Side-chain swaps in a minibinder against the molybdopterin synthase sulfur carrier subunit

The target is the sulfur carrier subunit of molybdopterin synthase, a small protein that delivers sulfur during molybdenum cofactor biosynthesis.

Target sequence: MKVTVLLFAALREAAGTSELELELADGTTISGLISRLERDHPGLAAHLPHAKPAVNRRLVDGATILHDGDEVAFLPPVGGG

The site combines a nonpolar surface, including Leu6, Phe8, Leu59, Leu75 and Pro76, with the charged Arg57 and a stretch running from Ala9 to Arg12 and Glu13. A helical minibinder of 72 residues meets it mainly through helices 2 and 3.

Starting binder sequence: NLEKEILKLYKESKGNEVDFYIRVDEFIDKNYAKKYNLTDDEIDKIAQLIVKYFFKGDKKAFEEAEKIIKKR

A model of the two together, with the target as the first chain:
Amino acid sequence: MKVTVLLFAALREAAGTSELELELADGTTISGLISRLERDHPGLAAHLPHAKPAVNRRLVDGATILHDGDEVAFLPPVGGG
Amino acid sequence: NLEKEILKLYKESKGNEVDFYIRVDEFIDKNYAKKYNLTDDEIDKIAQLIVKYFFKGDKKAFEEAEKIIKKR
């Protein structure tokens, strides 16, 4: 299955792009996607644990199962500046 | 002006705060980042402040976002 990953803030900077398209095994979860991203882009490992995942513009958790065509955003943590 | 453009994005997001953040971040990146030499972190902070203005009732947050854009 194919998913589109949107990256923001430090993730965008570390990856050098705002968007990735990935082919994943059927049944891959958000946690599995995070592991894949850390393998493919080691510079993301420092930032991904702090990001909030959203699927199709709705916040989700690591156990959420992904489907073909999903948009996955890794949003920066809500923080006081 | 910026506030009118952002109001348009707010209406398009239809109450979805995540969708609004994404739309605003993209808009600032495309239209303001190069002009004002904004970093990726500054773009995020601007978008977060605009979300606070529209979704959290923070009446000063939009003005704070504008100050980051102009660095004043």

All structures and binding outcomes here are computed predictions, and none comes from an experiment. Each step makes one or more swaps in the parent sequence, meaning the best design so far, and is judged against it.

1. D41V leaves predicted binding unchanged. Binder Asp41, in helix 3, has no lasting contact with the target, and valine only grazes target Glu13. Little is lost or gained, and the swap is not kept.

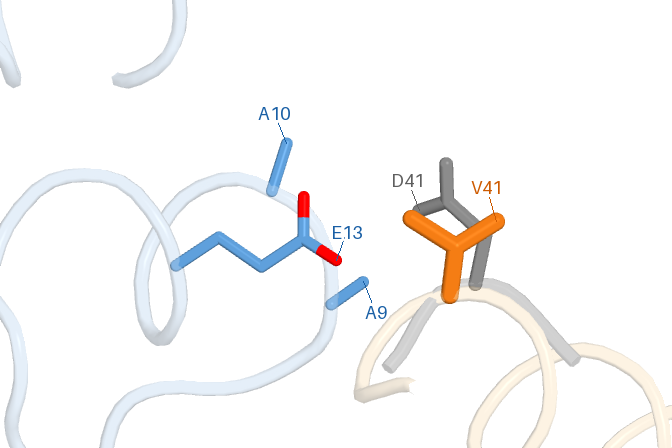
D41V near target Ala9, Ala10 and Glu13, with the old side chain gray, the new one orange and target residues blue. In every panel, a dashed line is a polar contact in that particular model; only those that persist from model to model count as bonds in the text.

2. I22D+D25M underperforms badly in silico. In the parent's helix 2, Ile22 lies against target Leu6, Phe8 and Arg57, while Asp25 touches target Phe8 and forms a salt bridge with Arg12. The variant cannot be placed reliably on the target. Burying a charge or removing the bridge could each be responsible.

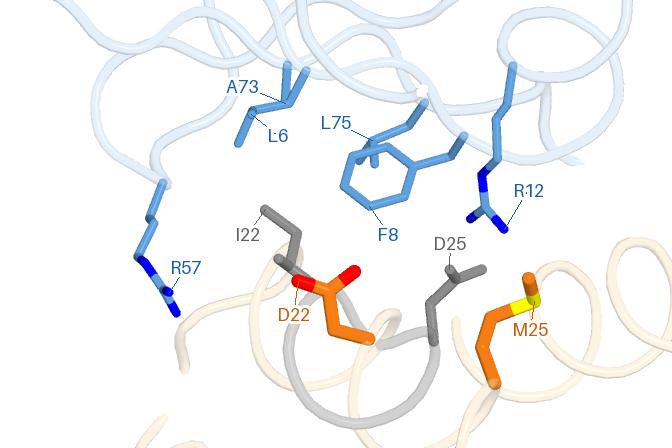
I22D+D25M with target Leu6, Phe8, Arg12 and Arg57.

3. With Y21F+D25K, predicted affinity is much lower, and no dependable binding mode emerges. Binder Tyr21, which rests on target Phe8, Leu75 and Pro76, loses its hydroxyl, and position 25 turns positive beside target Arg12. Repulsion is a plausible cause, but this step does not separate the swaps.

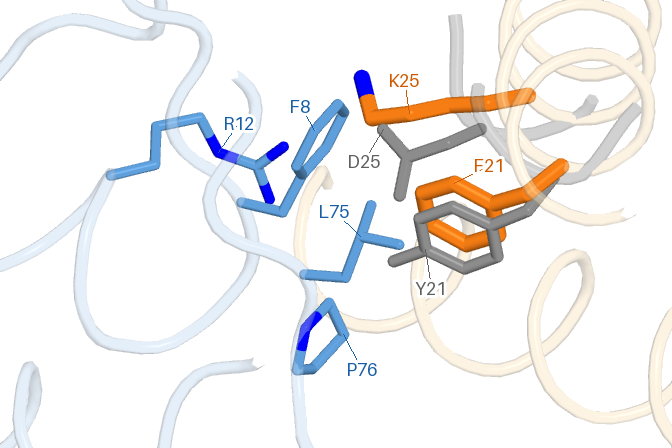
Y21F+D25K with target Phe8, Arg12, Leu75 and Pro76.

4. D40H+D44A improves predicted binding and becomes the parent sequence. Binder Asp40 pairs with target Arg12 but lies close to the like charge of Glu13; histidine touches both and hydrogen-bonds to Arg12. Binder Ala44 retains the old contact with target Ala9 and gives up Pro76. Elsewhere, binder Asp29 gains a salt bridge to target Arg12, and binder Asp41 a hydrogen bond to the backbone of target Ala10. Less negative charge near Glu13 may help, though neither swap can be credited alone.

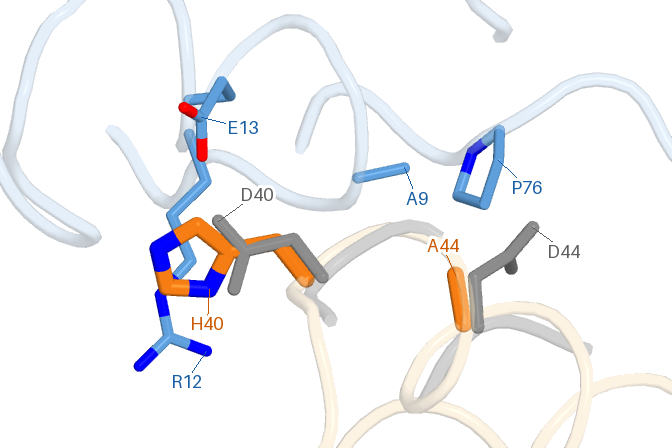
D40H+D44A with target Ala9, Arg12, Glu13 and Pro76.

5. D19E+D25S is far inferior by the score. Binder Glu19 preserves the salt bridge to target Arg57, whereas Ser25 still touches target Phe8 but cannot pair with Arg12. Binder Ile22 also leaves target Leu6. The lost bridge, or a shift caused by the longer glutamate, may outweigh the separation of binder Arg23 from the like charge of Arg57.

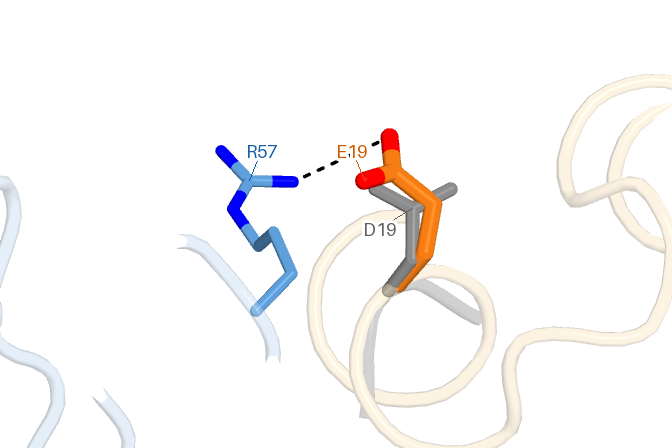
D19E beside target Arg57.

6. Predicted binding is greatly reduced by I22N+H40D, and the binder's placement becomes uncertain. Asparagine brings a polar amide to where isoleucine covers target Leu6 and Phe8, while binder position 40 regains its charge near target Glu13. Because the starting design docks with Asp40, the loss of isoleucine is the likelier cause.

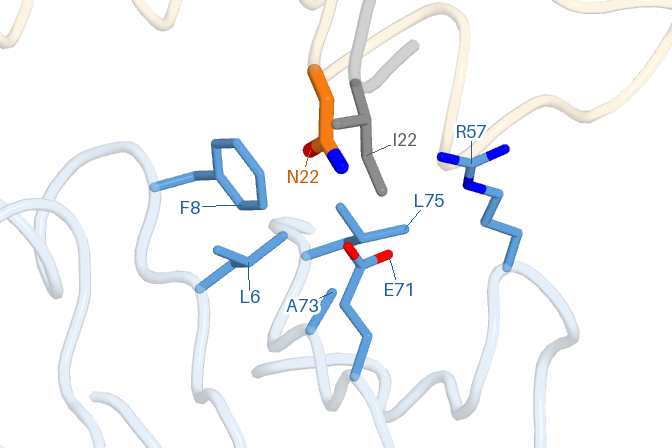
I22N with target Leu6, Phe8, Arg57 and their neighbors.

7. V18L+D19P gives much lower predicted affinity and no trustworthy complex. In the parent, Val18 fits against target Arg57, Leu59 and Leu75, and Asp19 pairs with Arg57. Leucine may crowd this spot, while proline removes the charge and may distort helix 2.

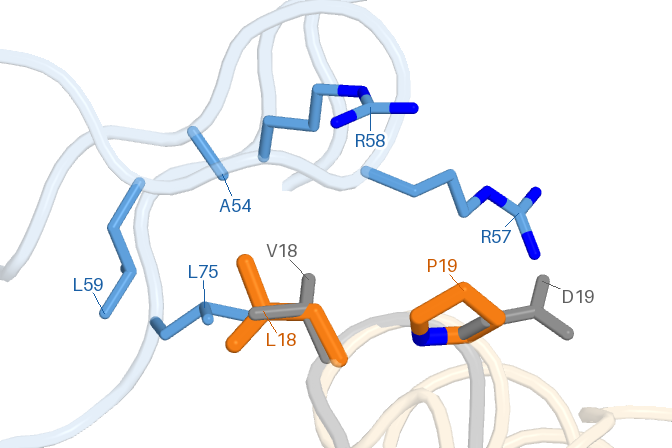
V18L+D19P laid onto the earlier design's pose, with target Ala54, Arg57, Leu59 and Leu75.

8. V18A+D19E strongly underperforms in silico. Binder Ala18 only brushes the surface that valine fills, although Glu19 keeps the bridge to target Arg57. Binder Ile22 shifts from target Leu6 to Leu75, and binder Asp41 loses its bond to target Ala10. Poorer filling is a reasonable explanation, but D19E, shared with step 5, may contribute.

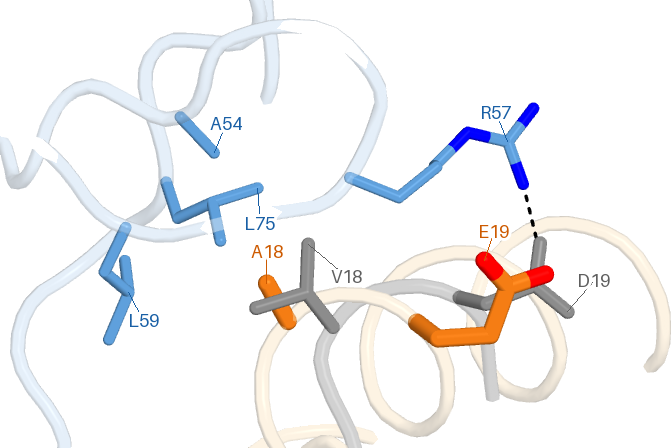
V18A+D19E with target Ala54, Arg57, Leu59 and Leu75.

9. Y21M sharply reduces predicted binding. Methionine holds on to target Pro76 but loses the tyrosine's contacts with Phe8 and Leu75, and the bridge from binder Asp29 to target Arg12 disappears. A broad, rigid ring appears to cover this patch better than a flexible chain.

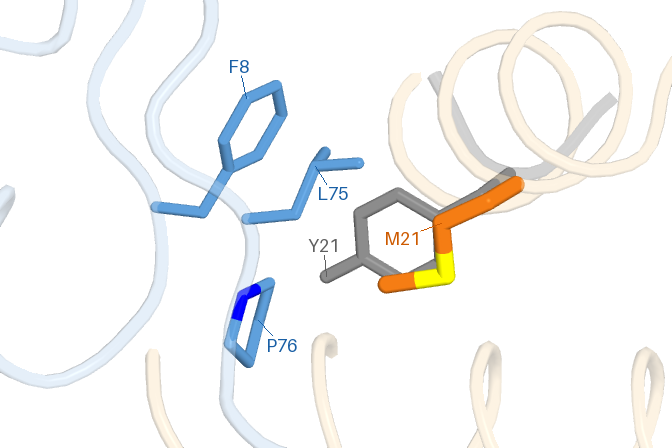
Y21M against target Phe8, Leu75 and Pro76.

10. Q48L is about level with the parent by the score and is not kept. Binder Gln48, in helix 3, hydrogen-bonds to the backbone of target Pro77, whereas leucine leans on Pro76. The nonpolar contact seems to compensate for the polar one.

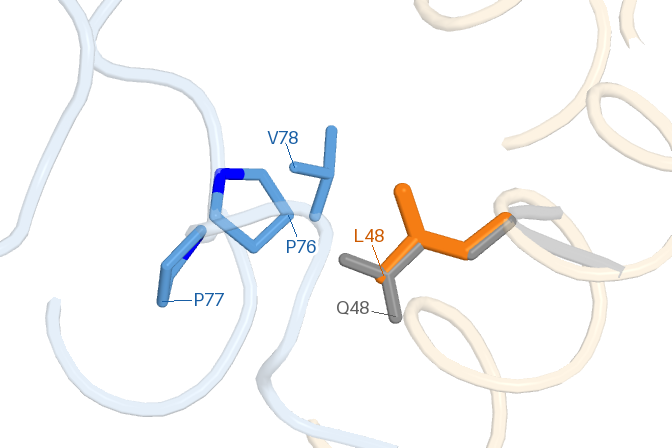
Q48L beside target Pro76, Pro77 and Val78.

11. For N16E+Q48S, predicted affinity is far lower. The binder's loop residue Asn16 hydrogen-bonds to the backbone of target Arg57, but glutamate finds no stable partner. Binder Ser48 loses the bond to target Pro77 and merely skims Val78 and Gly79, while binder Ile22 leaves target Leu6. Losing these backbone anchors together probably loosens the interface.

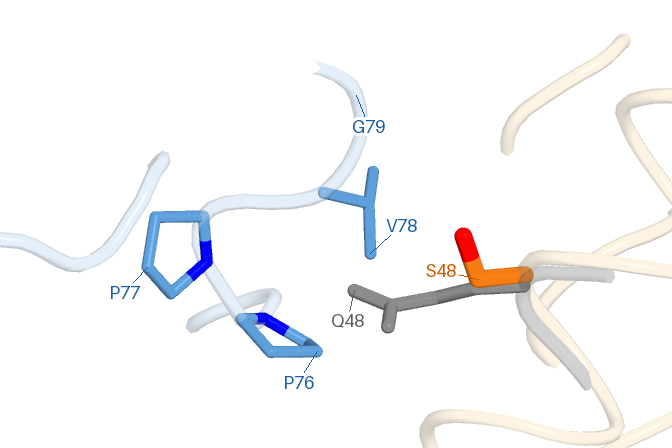
Q48S beside target Pro76, Pro77, Val78 and Gly79.

12. Y21F outperforms the parent in silico and is carried forward. Phenylalanine touches target Phe8, Leu75 and Pro76 just as tyrosine does, so the contacts do not explain the gain; shedding a hydroxyl may make the ring easier to bury. The result also points to D25K as the trouble in step 3, although the parent there is different.

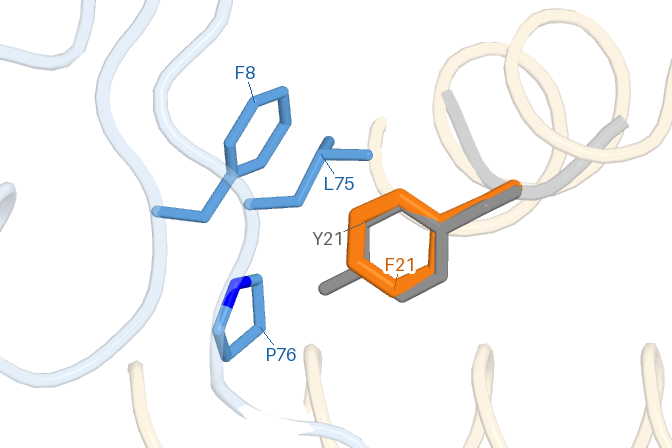
Y21F against target Phe8, Leu75 and Pro76.

13. N16T is inferior by the score. Threonine makes only glancing contact with target Arg57, and the backbone hydrogen bond is gone. Its shorter, branched side chain presumably cannot reach where the asparagine amide does.

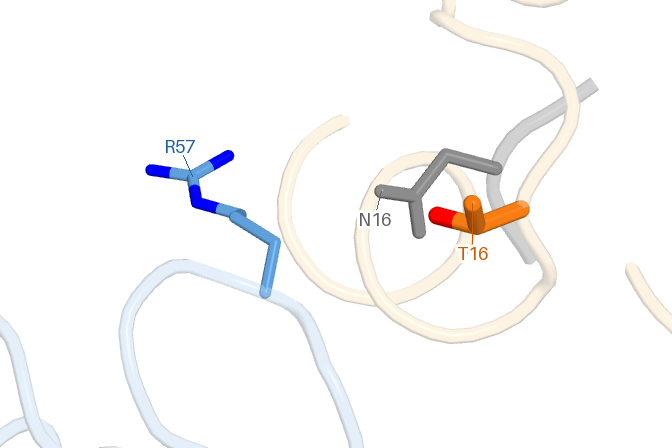
N16T beside target Arg57.

14. A33K lowers predicted affinity. Neither residue at this helix 2 position makes steady contact with the target, and binder Asp25 even regains a bridge to target Arg12 that the current parent lacks. The contacts do not account for the decline.

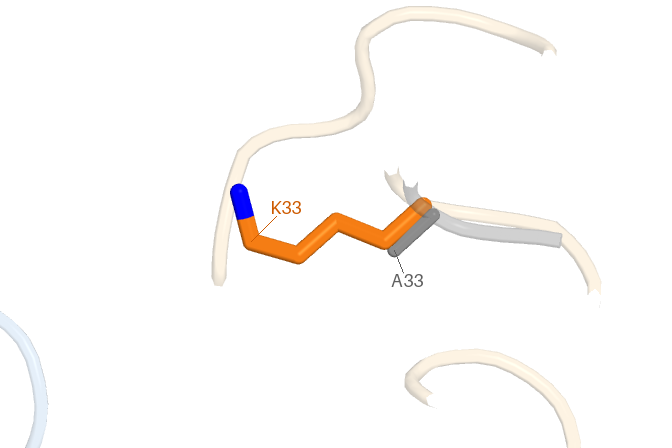
A33K, with no target residue close enough to be drawn.

15. N16Y+I22Y underperforms by a wide margin in silico, leaving the binder without a reliable position. Bulky rings replace both the amide that bonds to target Arg57 and the isoleucine that fits against target Leu6 and Phe8. Crowding or the lost bond could be to blame.

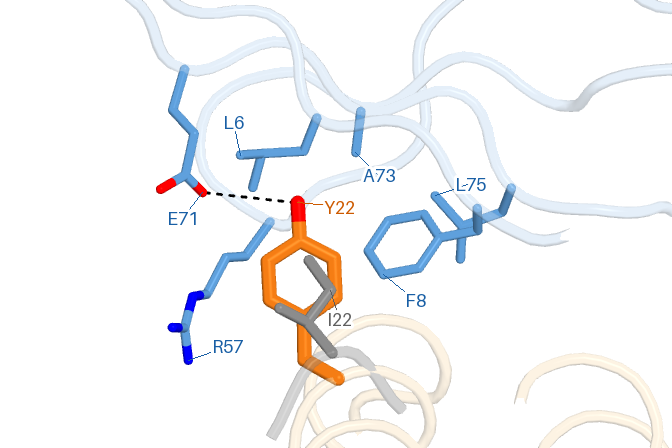
I22Y with target Leu6, Phe8, Arg57 and their neighbors.

16. With F21M+I43T, predicted binding is much reduced. Binder Met21 again keeps only target Pro76, while binder position 43 scarcely reaches target Arg12 before or after. Binder Asp25 replaces Asp29 as the partner of Arg12, His40 leaves target Ala9, and Gln48 settles against target Pro76. The resemblance to step 9 implicates the missing ring.

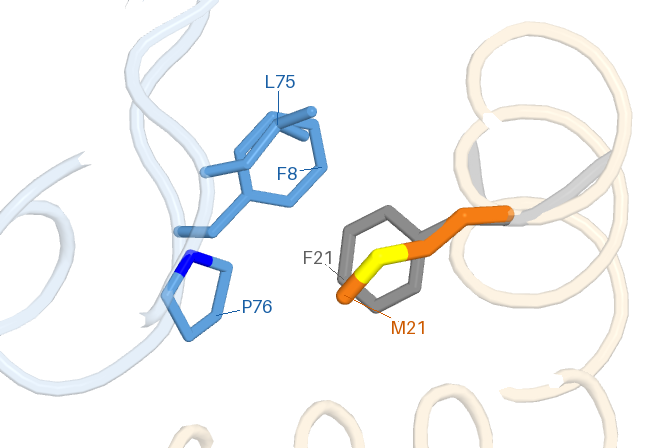
F21M against target Phe8, Leu75 and Pro76.

17. D41I makes no appreciable difference to predicted affinity and is not kept. The hydrogen bond to the backbone of target Ala10 gives way to nonpolar contact with Ala9, apparently an even trade.

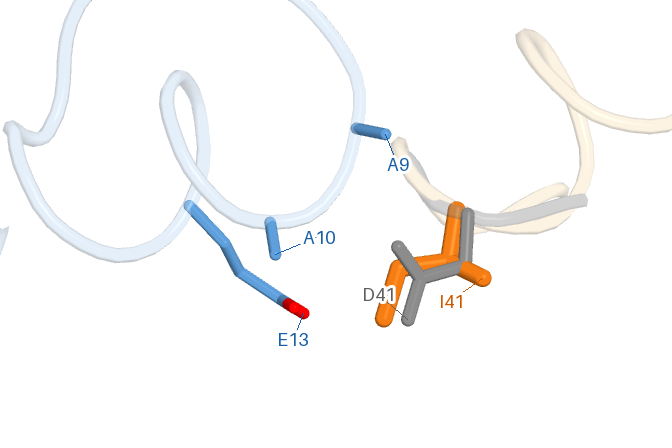
D41I near target Ala9, Ala10 and Glu13.

18. N16Y alone is far inferior by the score. Tyrosine lies against target Arg58 instead of bonding to the Arg57 backbone, and a regained bridge from binder Asp25 to target Arg12 does not offset the change. Together with steps 11 and 13, this suggests that the asparagine's hydrogen bond matters.

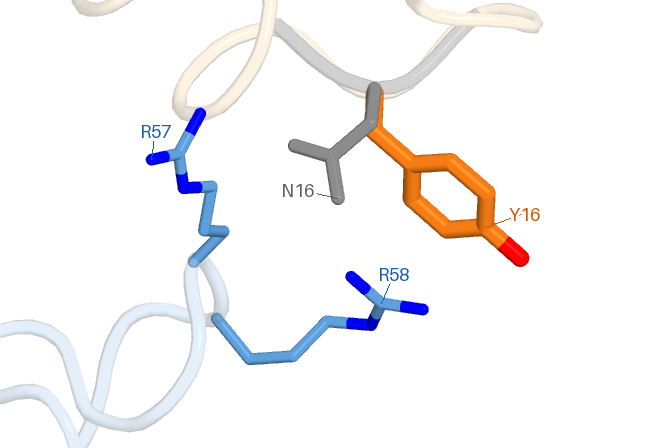
N16Y beside target Arg57 and Arg58.

19. After D29A+D41V, predicted binding is essentially unchanged, and the parent stays. Binder Ala29 cannot pair with target Arg12, but binder Asp25 takes over. Binder Val41 trades the aspartate's hydrogen bond for contact with target Ala9 and Ala10, and binder positions 40 and 41 gain backbone hydrogen bonds to target Glu13. This region seems to allow alternative arrangements.

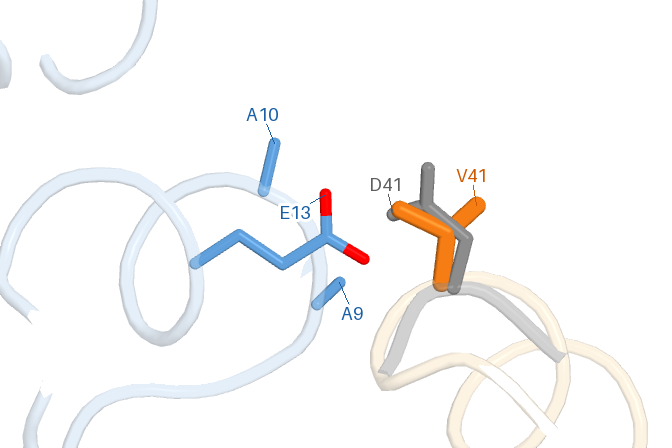
D41V near target Ala9, Ala10 and Glu13.

The best design is that of step 12, which carries Y21F+D40H+D44A. It is far superior to the start by the score, and its interface is predicted with confidence.

Final binder sequence: NLEKEILKLYKESKGNEVDFFIRVDEFIDKNYAKKYNLTHDEIAKIAQLIVKYFFKGDKKAFEEAEKIIKKR

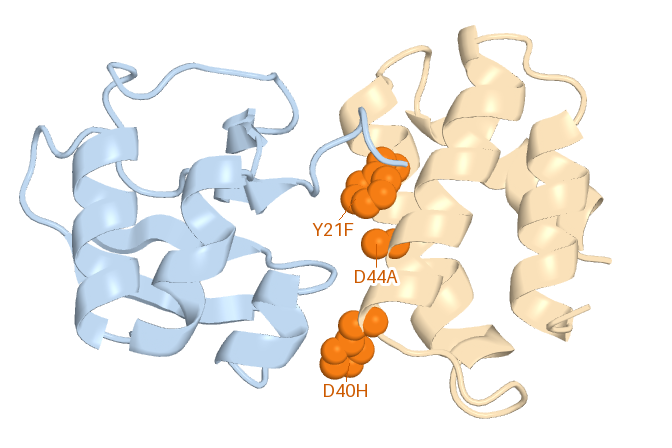
The final complex, with the target pale blue, the binder pale orange and side chains that differ from the start as orange spheres.

The predictions favor a closely fitted nonpolar face on binder helix 2. Position 21 needs an aromatic ring over target Phe8, Leu75 and Pro76, with phenylalanine ahead of tyrosine and methionine far behind. Binder Val18 and Ile22 appear best left branched, nonpolar and at their present size, though that evidence comes from paired swaps. At target Arg57, the favored arrangement is binder Asn16 bonding to the backbone and Asp19 pairing with the charge.

Near target Arg12, the predictions favor an acidic partner from binder Asp25 or Asp29, together with His40 and Ala44 in place of aspartates beside target Ala9 and Glu13. Binder positions 41 and 48 tolerate nonpolar replacements. The changes to avoid are replacing Asn16, removing the ring at 21 and putting lysine at 33, and probably also placing polar or bulky residues at 22 or giving up the acid at 25.